Side-chain swaps in a minibinder against a DUF5615 protein

A valine lies between an aspartate and an asparagine in a loop of the target, a bacterial DUF5615 domain-containing protein, forming a greasy spot among polar neighbours. Facing it is a 67-residue minibinder. The structures and the changes in binding described here all come from computation, not from measurement.

Target sequence: MTLRLVIDVNLSPEWVPVLTGAGFETLHWTQIGDPSAPDREIMDWAAANGHAVFSHDLDFSTMLALTHARGPSLVQLRGPKVLPEQIAETLIASLRRFQADLEAGALLLIDPRRSRVRILPL

Starting binder: QLSDRARRQYARIIRLKFYGKHRHQVELARENGELSEERVREIRERQLRRMKRFLSLNGLAEFIGEQ

This is the structural model for those sequences.
Amino acid sequence: MTLRLVIDVNLSPEWVPVLTGAGFETLHWTQIGDPSAPDREIMDWAAANGHAVFSHDLDFSTMLALTHARGPSLVQLRGPKVLPEQIAETLIASLRRFQADLEAGALLLIDPRRSRVRILPL
Amino acid sequence: QLSDRARRQYARIIRLKFYGKHRHQVELARENGELSEERVREIRERQLRRMKRFLSLNGLAEFIGEQ
């Protein structure tokens, strides 16, 4: 089983080779659609194409909470470290640890000190 | 790790996400009477704060003043 990711515009395209190299099929939204697309369009695409969304934007988790949706899964970075050289090891370890939850529908919250998972719907 | 050219291009993409298309749509709604001047100002200020935040987080703070 392979966890697939779509990266929101607010995170660097540099994440694509890093996550792909770690074994996660990964696309940046700029490879798929309009960079200015509303967040709902990114979420709808991710759900339809079996991808978890990777973002630093609170709007995605808010939409999951308000809609009580069972997907797409969301990997949300918290805190100021969002570049691969700053947090890739922690992020990749968390993705591997919670991969089954993310494939079934989950919110994974990541910061430098710990990761937390919440099963969807919120 | 991005080149200077790639960093500038990515900064423009962040600006487009939070400024370009949303700014146009908000202006049309104001012109059509769908939004007050105050609400337009609030939306623009929020969009600008988000753009600045994501530029800063991605090591692109030098591009904040470009519009």

Each step makes one or more swaps in the incumbent, the best binder so far, and is judged against it.

Does Y10M/K17N enhance affinity over the starting binder? No, predicted affinity is greatly diminished. In the binder's first helix, Y10 hydrogen-bonds to the backbone of target V9, L11 and S12, while K17 forms a salt bridge with target D39. Methionine lacks the hydroxyl and asparagine the charge. Either loss could explain why the variant has no reliable pose.

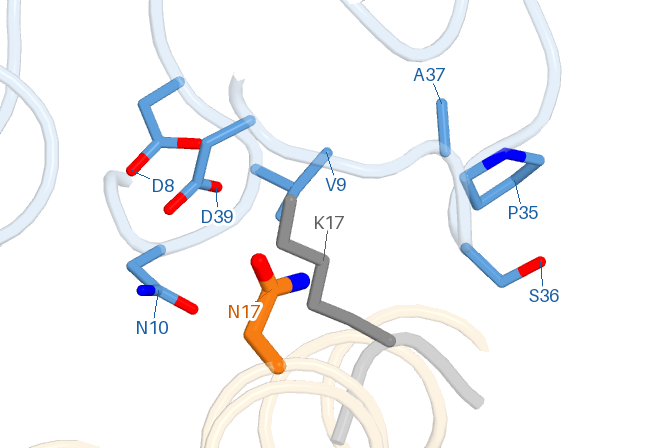
K17N is shown with the old side chain in gray, the new in orange, and target residues including V9, A37 and D39 in blue. Dashes in these pictures mark polar contacts in a single prediction; the description keeps to bonds found in a majority of the models.

If the incumbent acquires Y10D/N58Y, which way does binding move? Downward, by prediction. Aspartate removes the ring that rests on target S12 and P13, and tyrosine replaces a small second-helix amide that bonds to the backbone of target N10. The variant cannot be placed with confidence, and neither swap can be blamed alone.

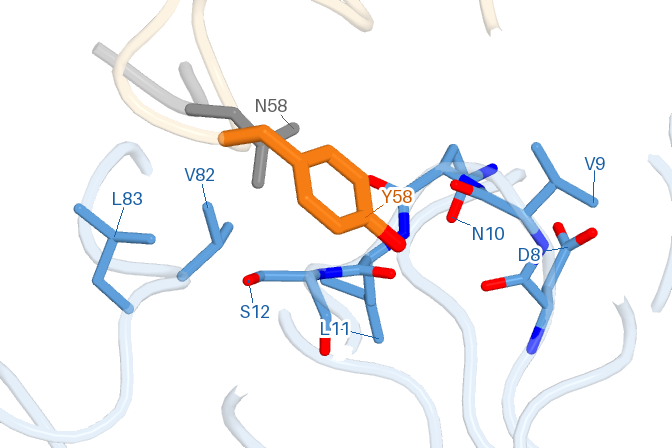
N58Y is overlaid on the earlier pose beside target N10, S12 and V82.

Suppose F54Y/N58L is introduced: what happens to binding? It is expected to stay put, and the incumbent remains. Binder Y54 lies against target N10 and H56, as phenylalanine does. Binder L58 trades the hydrogen bond to target N10 for packing on L11 and S12, while binder Y10 loses its bond to target S12. The new packing may offset the lost bonds.

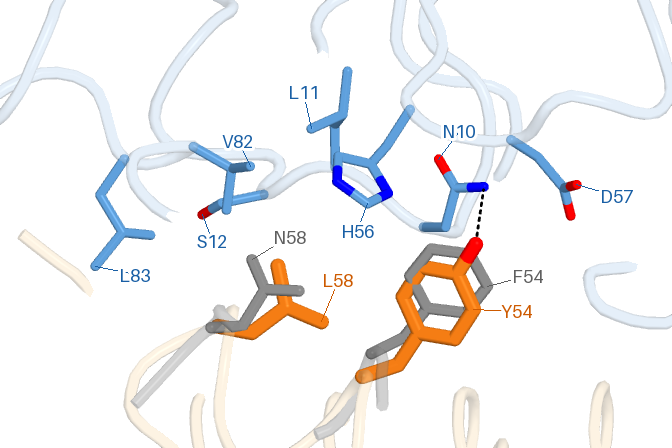
F54Y/N58L appears with target N10, L11, S12 and H56.

Does I13A show enhanced affinity over the incumbent? Yes, computed affinity is greatly enhanced, and the swap is carried forward. In the first helix, isoleucine touches target T30 and P35, whereas alanine keeps only P35. Binder Y10 now packs against target V9, and binder K21 gains salt bridges to target D39 and D57, although binder K17 loses its bond to the backbone of target A37. The smaller side chain plausibly lets the helix settle into a better position.

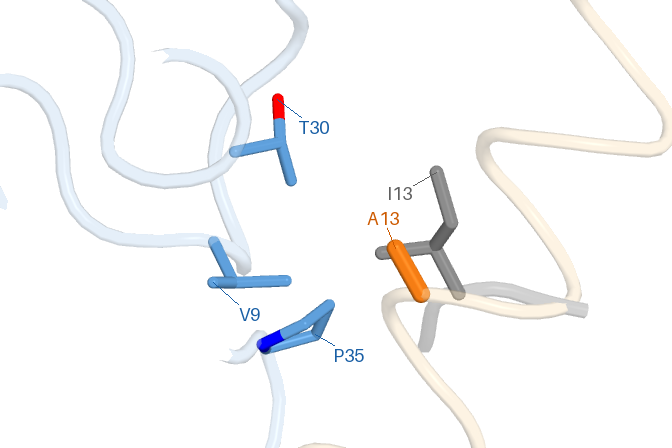
I13A is shown among target V9, T30 and P35.

Were the incumbent to take on L2H, where would binding go? Sharply downward, the model predicts. Binder L2, in the loop before the first helix, leans on target E14. The histidine variant has no dependable pose, perhaps because a polar ring fits poorly where leucine meets the glutamate's carbon chain.

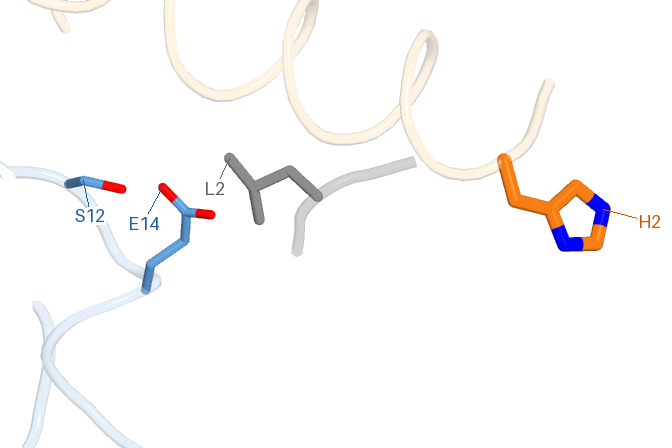
L2H is laid onto the earlier pose near target S12 and E14.

What happens to binding with L2H/R53N? Predicted binding decreases steeply, and the pose is again uncertain. Binder R53, in the second helix, only grazes target H56. Replacing it does not rescue L2H, which suffices for a large loss by itself.

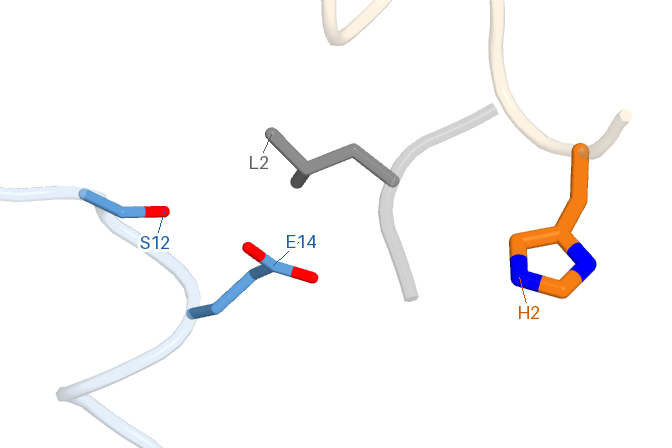
The L2H swap of this pair is overlaid on the earlier pose by target S12 and E14.

Is affinity enhanced by L2H/K17F? No, it is modelled as much diminished, with no trustworthy pose. Binder K17 pairs with target D8 and D39, which phenylalanine cannot do. That probably hurts, but the presence of L2H hides its separate cost.

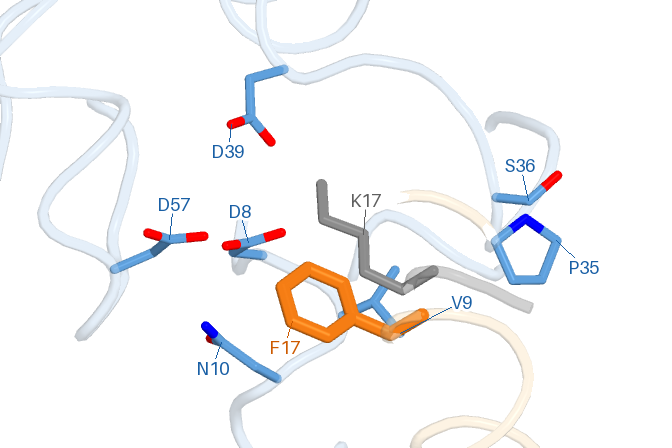
K17F is drawn with target D8, V9 and D39.

If the incumbent acquires N58D, which direction does binding take? Far downward, by prediction. Binder N58 here hydrogen-bonds to the backbone of target N10 and S12. Aspartate is similar in size, but cannot donate a hydrogen bond and brings negative charge to an acidic site. This may be why no convincing pose emerges.

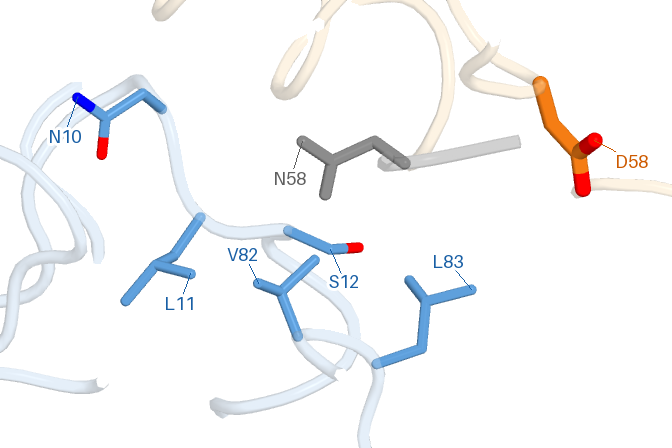
N58D is set on the earlier pose beside target N10, L11 and S12.

Suppose Y10V/K21R goes in: how does binding respond? It is expected to decrease greatly. Valine cannot reproduce the hydrogen bonds of binder Y10, and arginine reshapes the first-helix charge that meets target D39, D57 and D59. The variant's placement is unresolved, as is each swap's share of the loss.

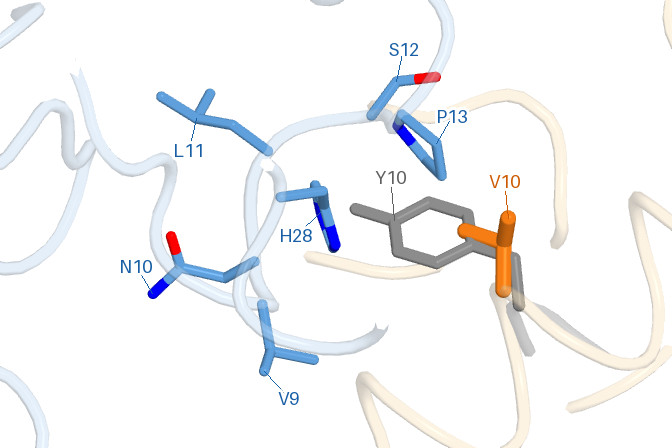
Y10V is overlaid on the earlier pose among target V9, L11, S12 and P13.

Does Y10S/A13Y enhance affinity? No, computed affinity falls a long way, and no firm pose is found. Serine keeps a hydroxyl but is probably too short to reach the target backbone as tyrosine does. A13Y also puts bulk back beside target P35, where trimming it is favored.

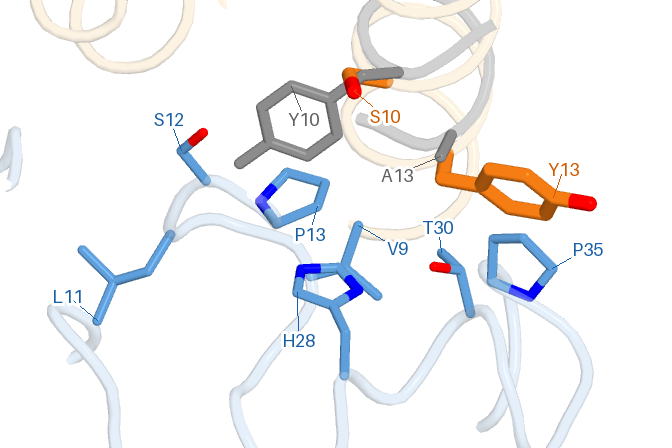
Y10S/A13Y is laid onto the earlier pose with target V9, P13, T30 and P35.

With K17R/F54V added, which way does binding move? Upward, the model predicts, and this variant becomes the incumbent. Binder R17 keeps the salt bridges to target D8 and D39 and the contact with V9, while adding packing on P35 and a bond to the backbone of A37. In the second helix, V54 keeps target N10 but releases H56, which binder L57 now touches. Arginine's longer reach may drive the gain, though neither swap is tested alone.

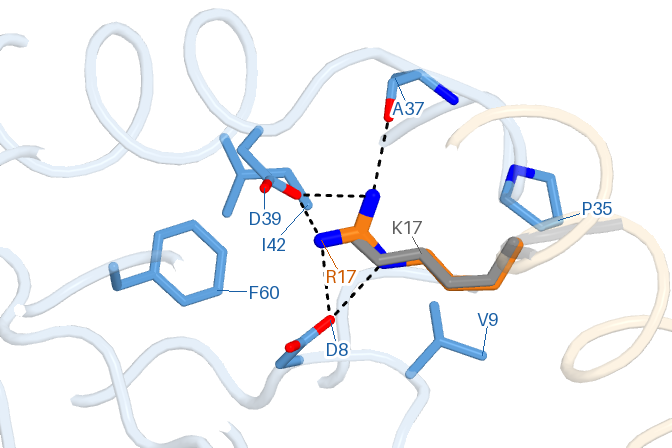
K17R appears with target D8, P35, A37 and D39.

What does introducing N58H do to binding? Predicted binding stays about level, so asparagine is kept. Histidine bonds to the backbone of target S12 instead of N10, and rests against S12, V82 and L83. As with leucine, a different set of contacts seems to serve about equally well.

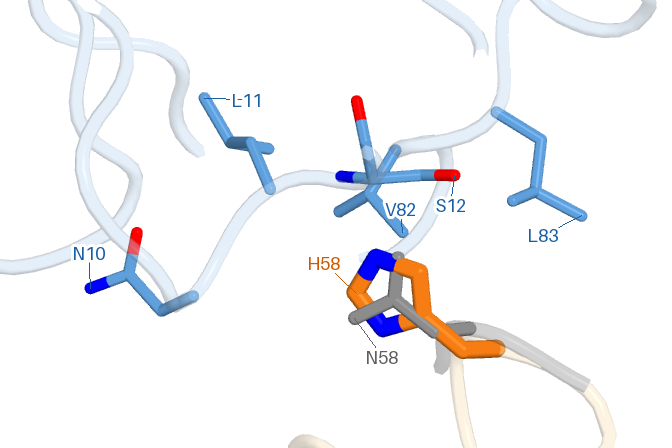
N58H is shown beside target N10, S12, V82 and L83.

Does Y10L/K21Y improve on the incumbent's affinity? No, modelled affinity is severely diminished. Leucine offers the target backbone no hydroxyl, and tyrosine offers target D39, D57 and D59 no positive charge. Both losses may matter, but there is no reliable pose to inspect.

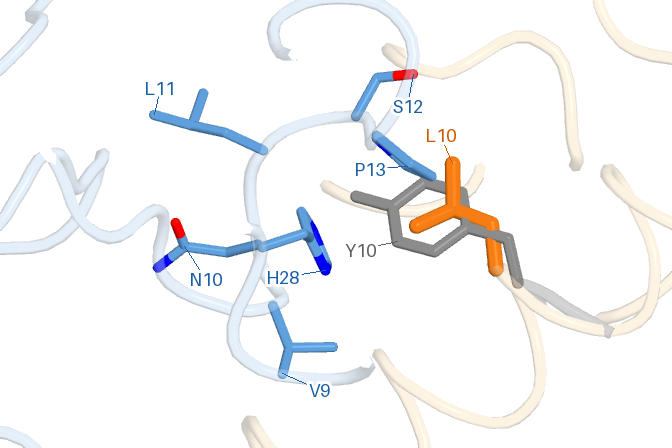
Y10L is set on the earlier pose near target V9, L11, S12 and P13.

If the incumbent takes on L2M/L16Y, where does binding head? Steeply downward, by prediction. Methionine preserves the loop's contacts with target P13 and E14. In the first helix, Y16 lies on target S36 rather than P35, and binder R17 picks up contacts with both. Binder K21 bonds to the backbone of target S36 and abandons D39, D57 and D59. The bulky tyrosine may shift the helix away from these acids, although L2M cannot be cleared.

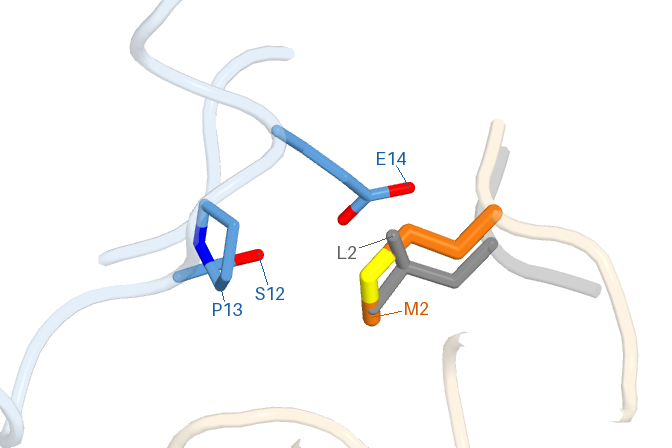
L2M is drawn with target S12, P13 and E14.

Suppose A13G/L57V is introduced: what becomes of binding? It is computed to decrease sharply, leaving the pose in doubt. Glycine removes the methyl touching target P35 and may loosen the first helix. Valine shortens a second-helix side chain that spans target H56, P80 and V82. Either could be responsible.

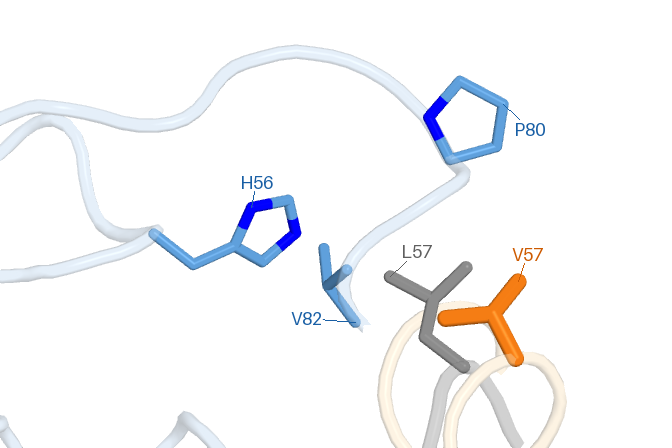
L57V appears with target H56, P80 and V82.

Does K21R alone enhance affinity? No, predicted affinity is diminished, and lysine stays. Arginine makes the same salt bridges to target D39, D57 and D59, so the contacts do not explain the loss.

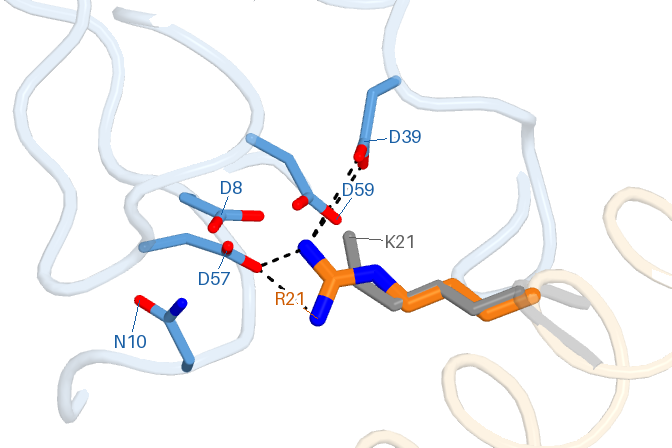
K21R is shown among target D39, D57 and D59.

The best design overall carries I13A/K17R/F54V, has a confidently modelled interface, and is predicted to bind far better than the start.

Final binder: QLSDRARRQYARAIRLRFYGKHRHQVELARENGELSEERVREIRERQLRRMKRVLSLNGLAEFIGEQ

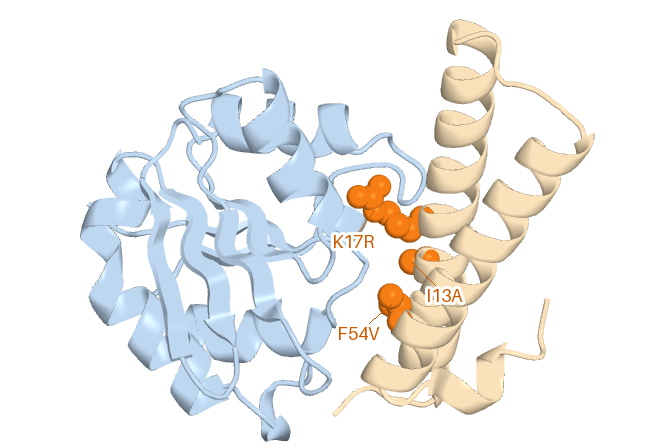
The whole final complex shows the target in pale blue, the binder in pale orange, and the side chains changed by I13A/K17R/F54V as orange spheres.

What does this target want from a binder? The predictions favor positive charge facing its aspartates: binder R17 at target D8 and D39, lysine rather than arginine at binder position 21 for target D39, D57 and D59, and binder R50 at the last two. They also favor binder Y10 against the backbone around target V9. Every variant lacking that tyrosine fares worse, though each carries a second swap.

For packing, the predictions favor a small alanine at binder position 13, against target P35, and keeping the binder's leucines at 2, 16 and 57. Binder position 54 need not be aromatic, at least alongside R17, and 58 accepts asparagine, histidine or, alongside Y54, leucine. The clearest things to avoid in the binder are histidine at 2, aspartate at 58 and bulk at 13, while paired swaps also cast suspicion on glycine at 13, tyrosine at 16 and loss of charge at 17 or 21.